Side-chain replacements in a minibinder for Pseudomonas ATPase P

The target, ATPase P or possibly one domain of it: MLAIDIPGVGSLRLKHLICDYNGTLAVDGRLIDGVARRLEILGRTLALHVVTGDPLGTAEAELAALDVNLLVLSDDDQAIFKEDYLRTLGMNGVVAIGNGSNDRHMLQKSALGIAVIGPEGASSIALGAADLVALDILSALDMLTHPQRIITSLRC

The 80-residue starting binder: GETKPYPVMDRNGNAEVLELTEEEAKEKLSSGSYIIFANAAKNPELAKALVKYLSSKDADEKIEAFDKMKEIRKEIREAQ

The site centers on the target strand running from N69 to L73, whose backbone pairs with the binder's. Nearby lie target helix residues F81, D84 and Y85, and loop residues L56, D67 and S74. All structures and binding effects here are computed, not measured. Each variant is built from and compared with the current lead, initially the starting binder. Replacements are always in the binder.

Strand residue F37 packs against target L71 and Y85. Is F to H at position 37 bad news for predicted binding? Yes, and the variant has no reliable bound pose. The smaller, more polar ring probably suits this hydrophobic patch less well.

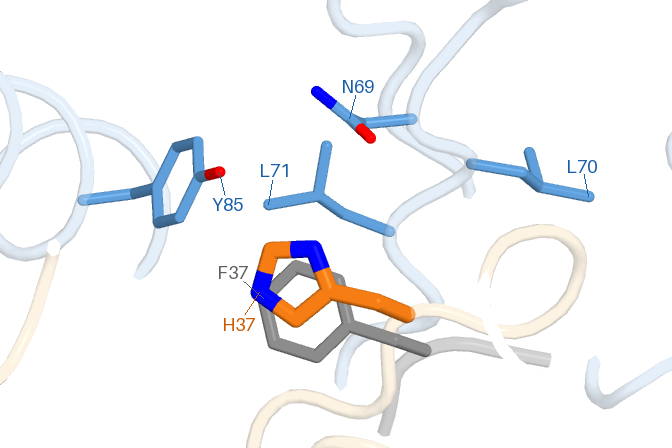
F to H at position 37 near target L71 and Y85, with the old side chain gray, the new one orange and target residues blue. Throughout, dashed lines are the polar contacts of just the one model drawn; the description keeps to bonds found in a majority of the models.

Next come I to V at position 36, K to Q at 42, Y to F at 53 and F to L at 66. I36 pairs its backbone with target V72, and K42 has no lasting contact. Y53 hydrogen-bonds to target H16 and H49 and touches L89, while F66 touches target A47. Does this set hurt modelled binding? No, it is essentially unchanged, and the lead stays. The backbone pairing and packing on target H16, L89 and A47 survive, so the lost tyrosine hydrogen bonds seem dispensable.

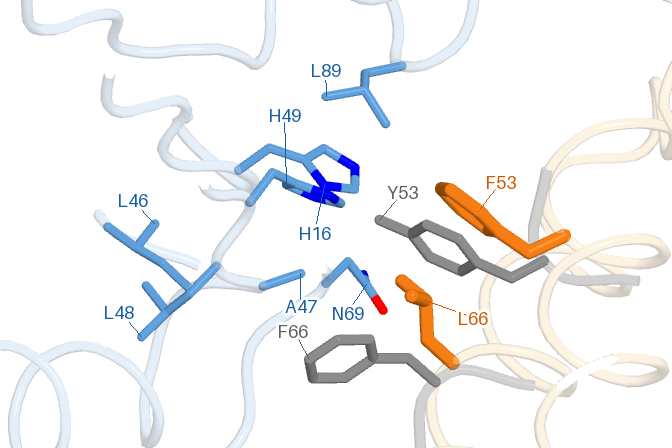
Y to F at position 53 and F to L at 66, near target H16, A47, H49 and L89.

Consider R to L at position 11, F to Y at 37, K to F at 70 and R to Q at 77. R11 and R77 form salt bridges with target D84 and D67 respectively, K70 hydrogen-bonds to the target's G43 backbone, and F37 covers target L71 and Y85. Does the variant lose predicted affinity? Yes, heavily, and its placement is uncertain. Removing positive charges beside target aspartates may contribute, though no replacement is isolated.

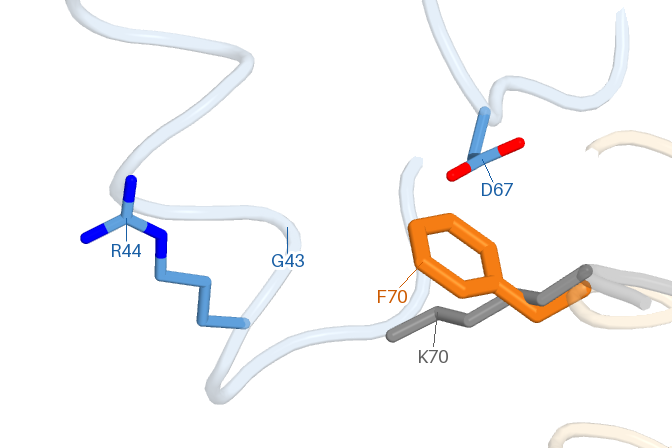
K to F at position 70, overlaid on the lead's pose near target G43, R44 and D67.

Helix residue L54 rests on target Y85. What happens to computed binding with L to V at position 54? It improves greatly, and this becomes the current lead. Valine only grazes target Y85 and T88, but elsewhere binder Y34 gains backbone hydrogen bonds with target S74. The shorter side chain may let the binder settle more snugly along the target strand.

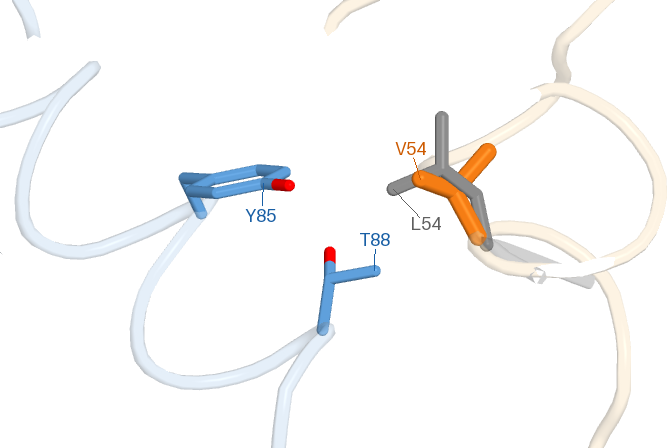
L to V at position 54, beside target Y85 and T88.

Now take E to L at position 22, G to A at 32, N to Q at 39 and L to V at 50. N39 hydrogen-bonds to the backbone of target V68 and L70. The others lightly brush the target: E22 at L56, G32 at S74 and D76, and L50 at N69. Is predicted affinity enhanced? No, it is sharply diminished, with no dependable pose. Glutamine may be too long for the asparagine's hydrogen bonds, but the others could also be responsible.

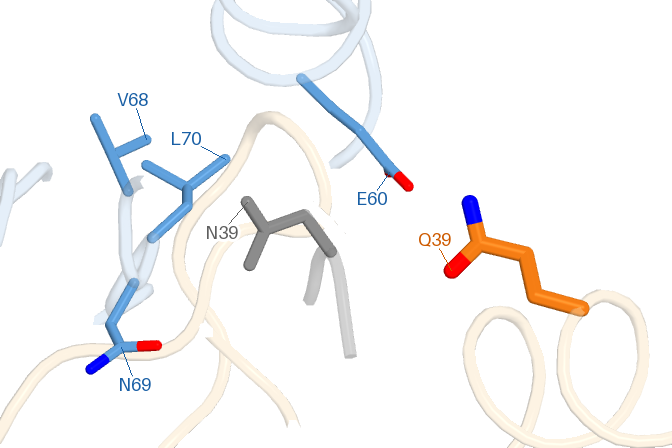
N to Q at position 39, overlaid on the lead's pose near target E60, V68 and L70.

Another variant combines E to F at position 22, L to T at 29, F to R at 37 and F to L at 66. L29 packs on target V72 and L73, with a backbone hydrogen bond to S74. E22 skims target L56, F37 covers L71 and Y85, and F66 meets A47. Is this bad news for modelled binding? Yes, very, and no trustworthy complex emerges. Polar side chains at hydrophobic positions 29 and 37 are plausible causes.

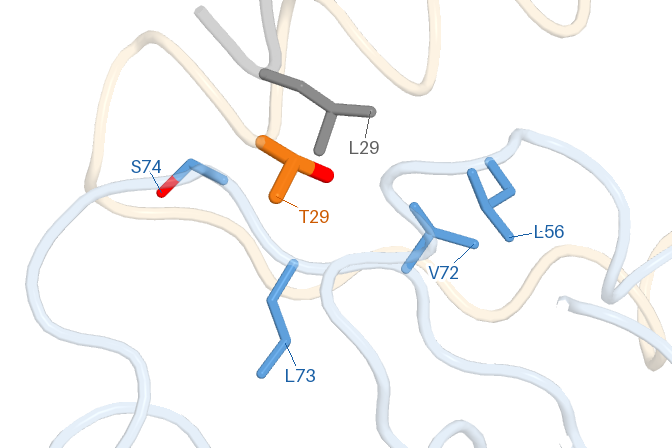
L to T at position 29, near target V72, L73 and S74.

Take K to Q at position 42, Y to F at 53, F to L at 66 and K to R at 68. Neither lysine keeps a target contact, Y53 hydrogen-bonds to target H16 and packs on H16, H49 and L89, and F66 touches A47. Do these hurt predicted binding? No, they help, and all four join the current lead. F53 packs on target H16 and L89, L66 keeps A47, and binder V54 now rests on target T88. The contacts do not single out a cause. The earlier, similar set was neutral, but it lacked V54 and changed position 36 instead of 68.

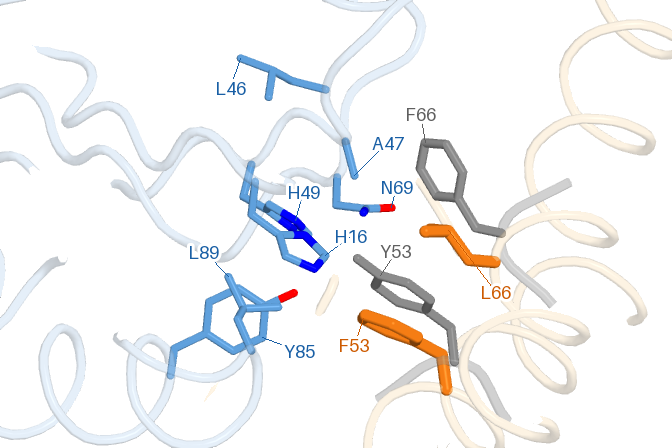
Y to F at position 53 and F to L at 66, near target H16, A47 and L89.

L29 lies against target V72 and makes a backbone hydrogen bond to S74. Does L to D at position 29 lose computed affinity? Yes, a great deal, and the binder cannot be placed reliably. A short, charged side chain is probably a poor partner for the target's valine.

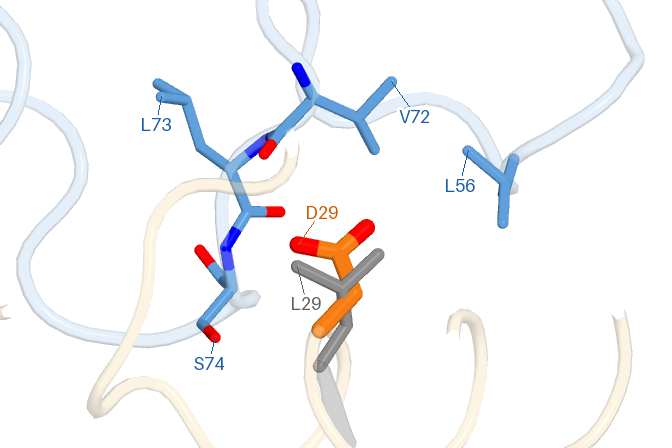
L to D at position 29, overlaid on the lead's pose near target V72 and S74.

Strand residue Y6 packs on target L56. What happens to predicted binding with Y to K at position 6? It gets much weaker, leaving no convincing pose. Flexible, charged lysine likely cannot replace a broad ring against leucine, and the ring may also support the binder's fold.

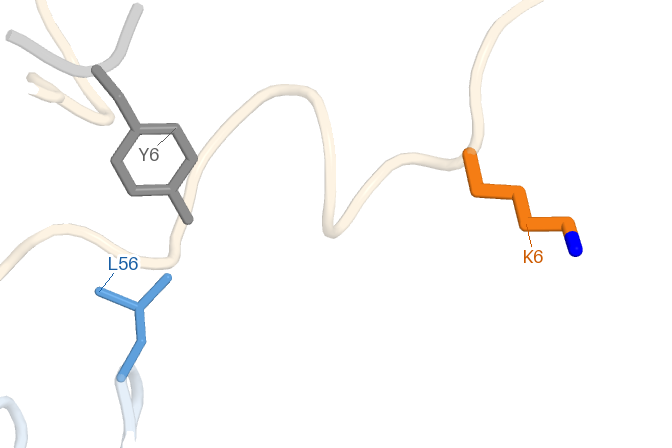
Y to K at position 6, overlaid on the lead's pose beside target L56.

Loop residue G32 makes a backbone hydrogen bond to target S74. Does G to S at position 32 enhance modelled affinity? No, it falls steeply. Serine hardly reaches S74, and binder L29 loses its own hydrogen bond there, although binder M9 gains packing on target Y85. The loop may need a backbone shape that glycine adopts most easily.

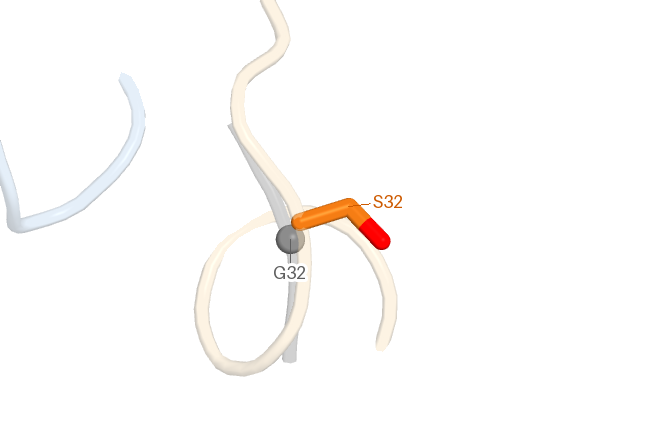
G to S at position 32, with no target residue close enough to draw.

Consider A to I at position 25, F to H at 37, A to V at 38 and L to F at 66. A25 grazes target L56, F37 covers L71 and Y85, A38 packs on E60 and L70 while pairing with L70's backbone, and L66 touches A47. Is this bad news for predicted binding? Yes, the drop is large. H37 keeps the phenylalanine's partners, V38 trades target E60 for V72, I25 skims P55 and F66 adds H16. However, binder Y6 leaves target L56, binder F53 leaves H16, and binder R73 loses its hydrogen bond to V68. Added bulk may shift the fit, and H37 is already suspect.

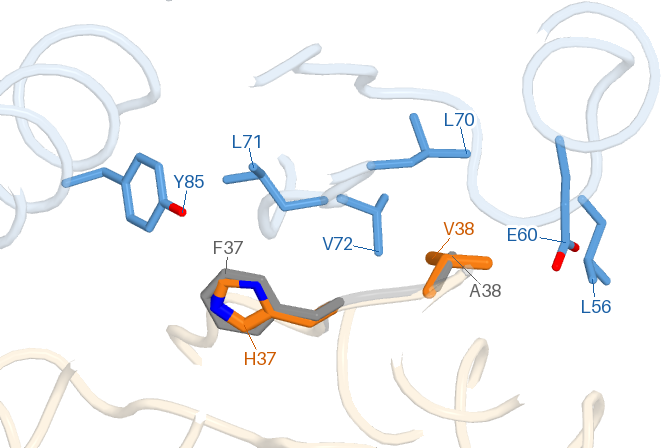
A to V at position 38 and F to H at 37, near target L70, L71, V72 and Y85.

Next are Y to F at position 6, L to V at 29, I to E at 36 and K to R at 62. Y6 touches target L56, L29 contacts V72 and S74, I36 pairs with V72's backbone, and K62 brushes T88. Do they hurt computed binding? Yes, badly, and the pose is unresolved. Shortening position 29 or placing a charge in the pairing strand could each contribute.

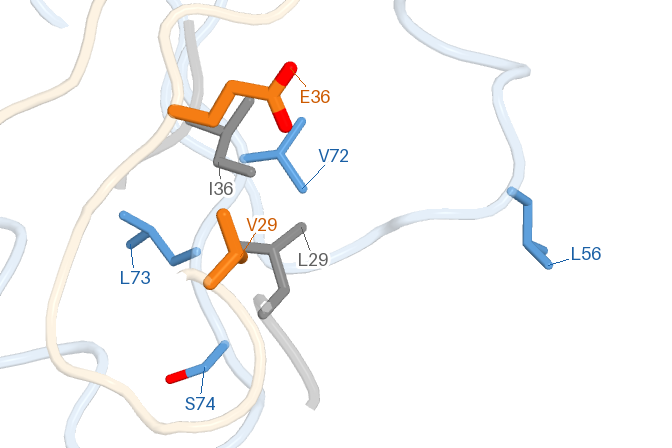
L to V at position 29 and I to E at 36, near target V72, L73 and S74.

Return to F37, packed on target L71 and Y85. Does F to V at position 37 lose predicted affinity? Yes, by a wide margin. Valine only brushes target N69, L70 and L71, and binder A38 and Y6 lose their packing too. Together with the histidine result, this suggests that the patch needs both size and hydrophobicity.

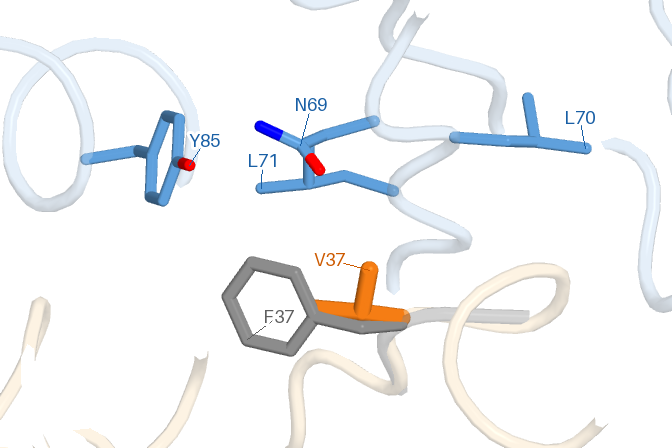
F to V at position 37, near target L70, L71 and Y85.

Now take M to F at position 9, K to W at 26, F to G at 37 and V to Q at 54. M9 skims target Y85 and T88, K26 packs on L56, F37 on L71 and Y85, and V54 on T88. What happens to modelled binding? It weakens severely, with no credible pose. Losing the ring at 37 might suffice, though the three larger side chains could also crowd the interface.

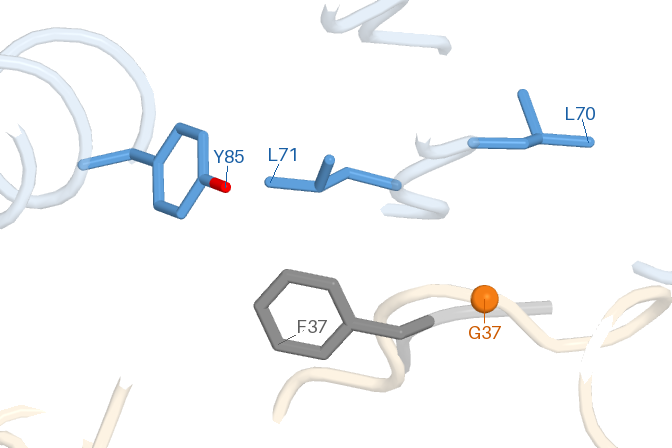
F to G at position 37, overlaid on the lead's pose near target L71 and Y85.

Helix residue A25 just reaches target L56. Does A to R at position 25 enhance predicted affinity? No, it is greatly diminished. Arginine forms a salt bridge with target E60, but binder Y6 and K26 both lose target L56. The new charge pair apparently cannot repay the displaced packing.

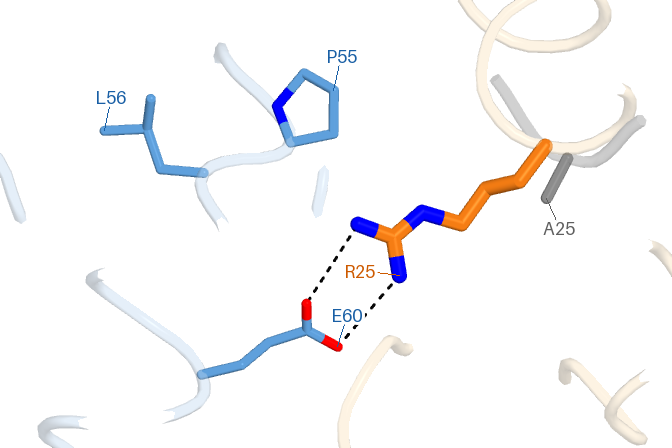
A to R at position 25, near target P55, L56 and E60.

Loop residue S33 sits against target F81. Is S to G at position 33 bad news for computed binding? Yes, it drops sharply. G33 makes backbone hydrogen bonds to target S74 and D76, but the F81 contact goes, as do binder G32's bond to S74 and binder A38's packing on target E60. Extra flexibility probably lets the loop rearrange unfavorably.

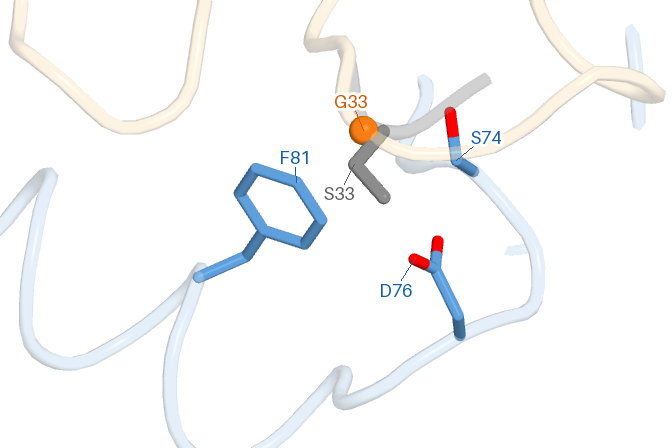
S to G at position 33, near target S74, D76 and F81.

Consider R to H at position 11, A to V at 25, S to M at 33 and N to L at 39. R11 forms a salt bridge with target D84 and, like S33, touches F81. A25 grazes target L56, and N39 hydrogen-bonds to the V68 and L70 backbone. Do these hurt predicted binding? Yes. H11 keeps F81 and hydrogen-bonds to D84, V25 packs on L56, M33 scarcely meets F81, and L39 packs on target E60, L63 and L70 without hydrogen bonding. Binder L29, G32 and Y34 all lose backbone bonds to target S74. The added packing seems not to compensate for the polar losses.

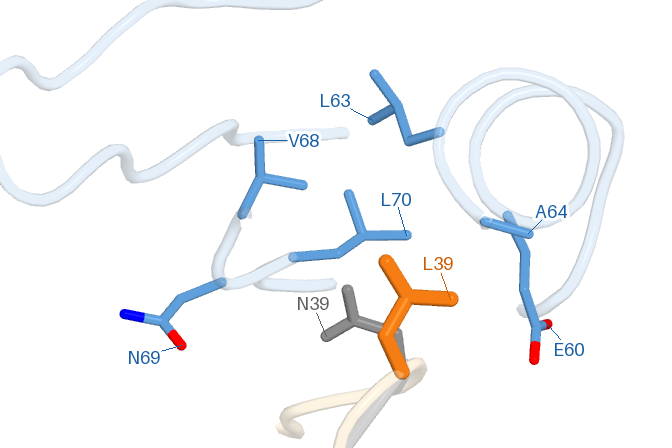
N to L at position 39, near target E60, L63, V68 and L70.

Take L to Q at position 29, F to Y at 37, M to Q at 69 and R to M at 73. L29 contacts target V72 and S74, F37 covers L71 and Y85, and M69 brushes N69. R73 forms a salt bridge with target D67 and hydrogen bonds to V68 and N69. Does the variant lose modelled affinity? Yes, drastically, and its position is uncertain. Methionine cannot reproduce the arginine's polar bonds, but added polarity at 29 or 37 may matter as much.

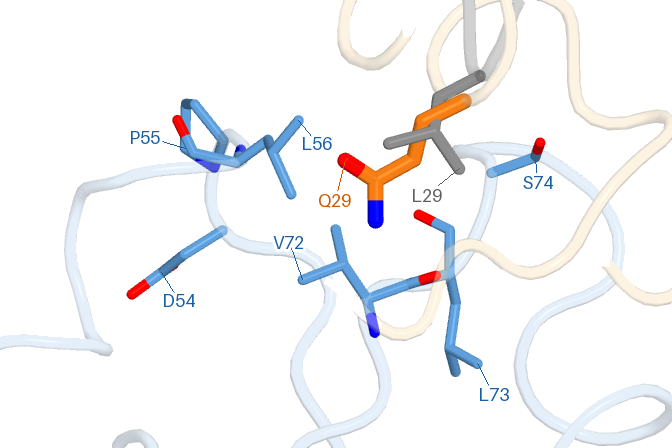
L to Q at position 29, overlaid on the lead's pose near target L56, V72 and S74.

The best design carries Q42, F53, V54, L66 and R68. It is predicted to bind far better than the starting binder, with a confidently modelled interface.

Its sequence: GETKPYPVMDRNGNAEVLELTEEEAKEKLSSGSYIIFANAAQNPELAKALVKFVSSKDADEKIEALDRMKEIRKEIREAQ

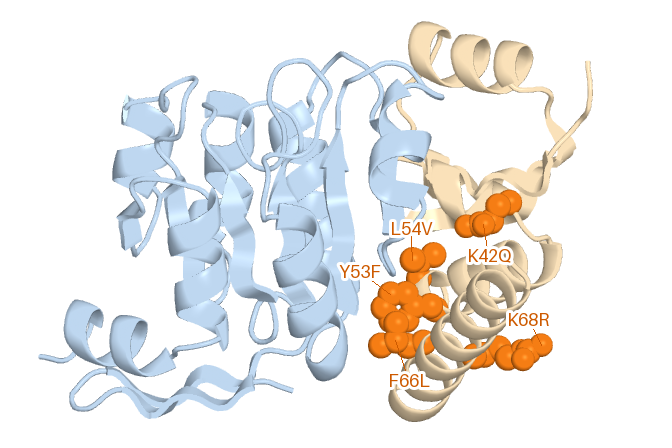
The final complex, with the target pale blue, the binder pale orange and changed side chains as orange spheres.

The predictions favor a binder that pairs its backbone with target L70, V72 and S74 through positions 38, 36 and 34, with hydrophobic side chains alongside. That means binder I35 and a large, nonpolar ring at 37 over target L71, leucine at 29 against target V72, and tyrosine at 6 against target L56. They also favor G32 and S33 in the loop, a small residue at 25, and valine over leucine at 54. F53 and L66 are accommodated, though neither is tested alone.

Binder N39 bonds to the target backbone, R11 pairs with target D84, and R73 and R77 pair with target D67. These look worth keeping, although they are only replaced in combinations. The predictions argue against putting charge into the hydrophobic contacts, shrinking position 37, disturbing the loop beside target S74, or adding a salt bridge at the expense of existing packing.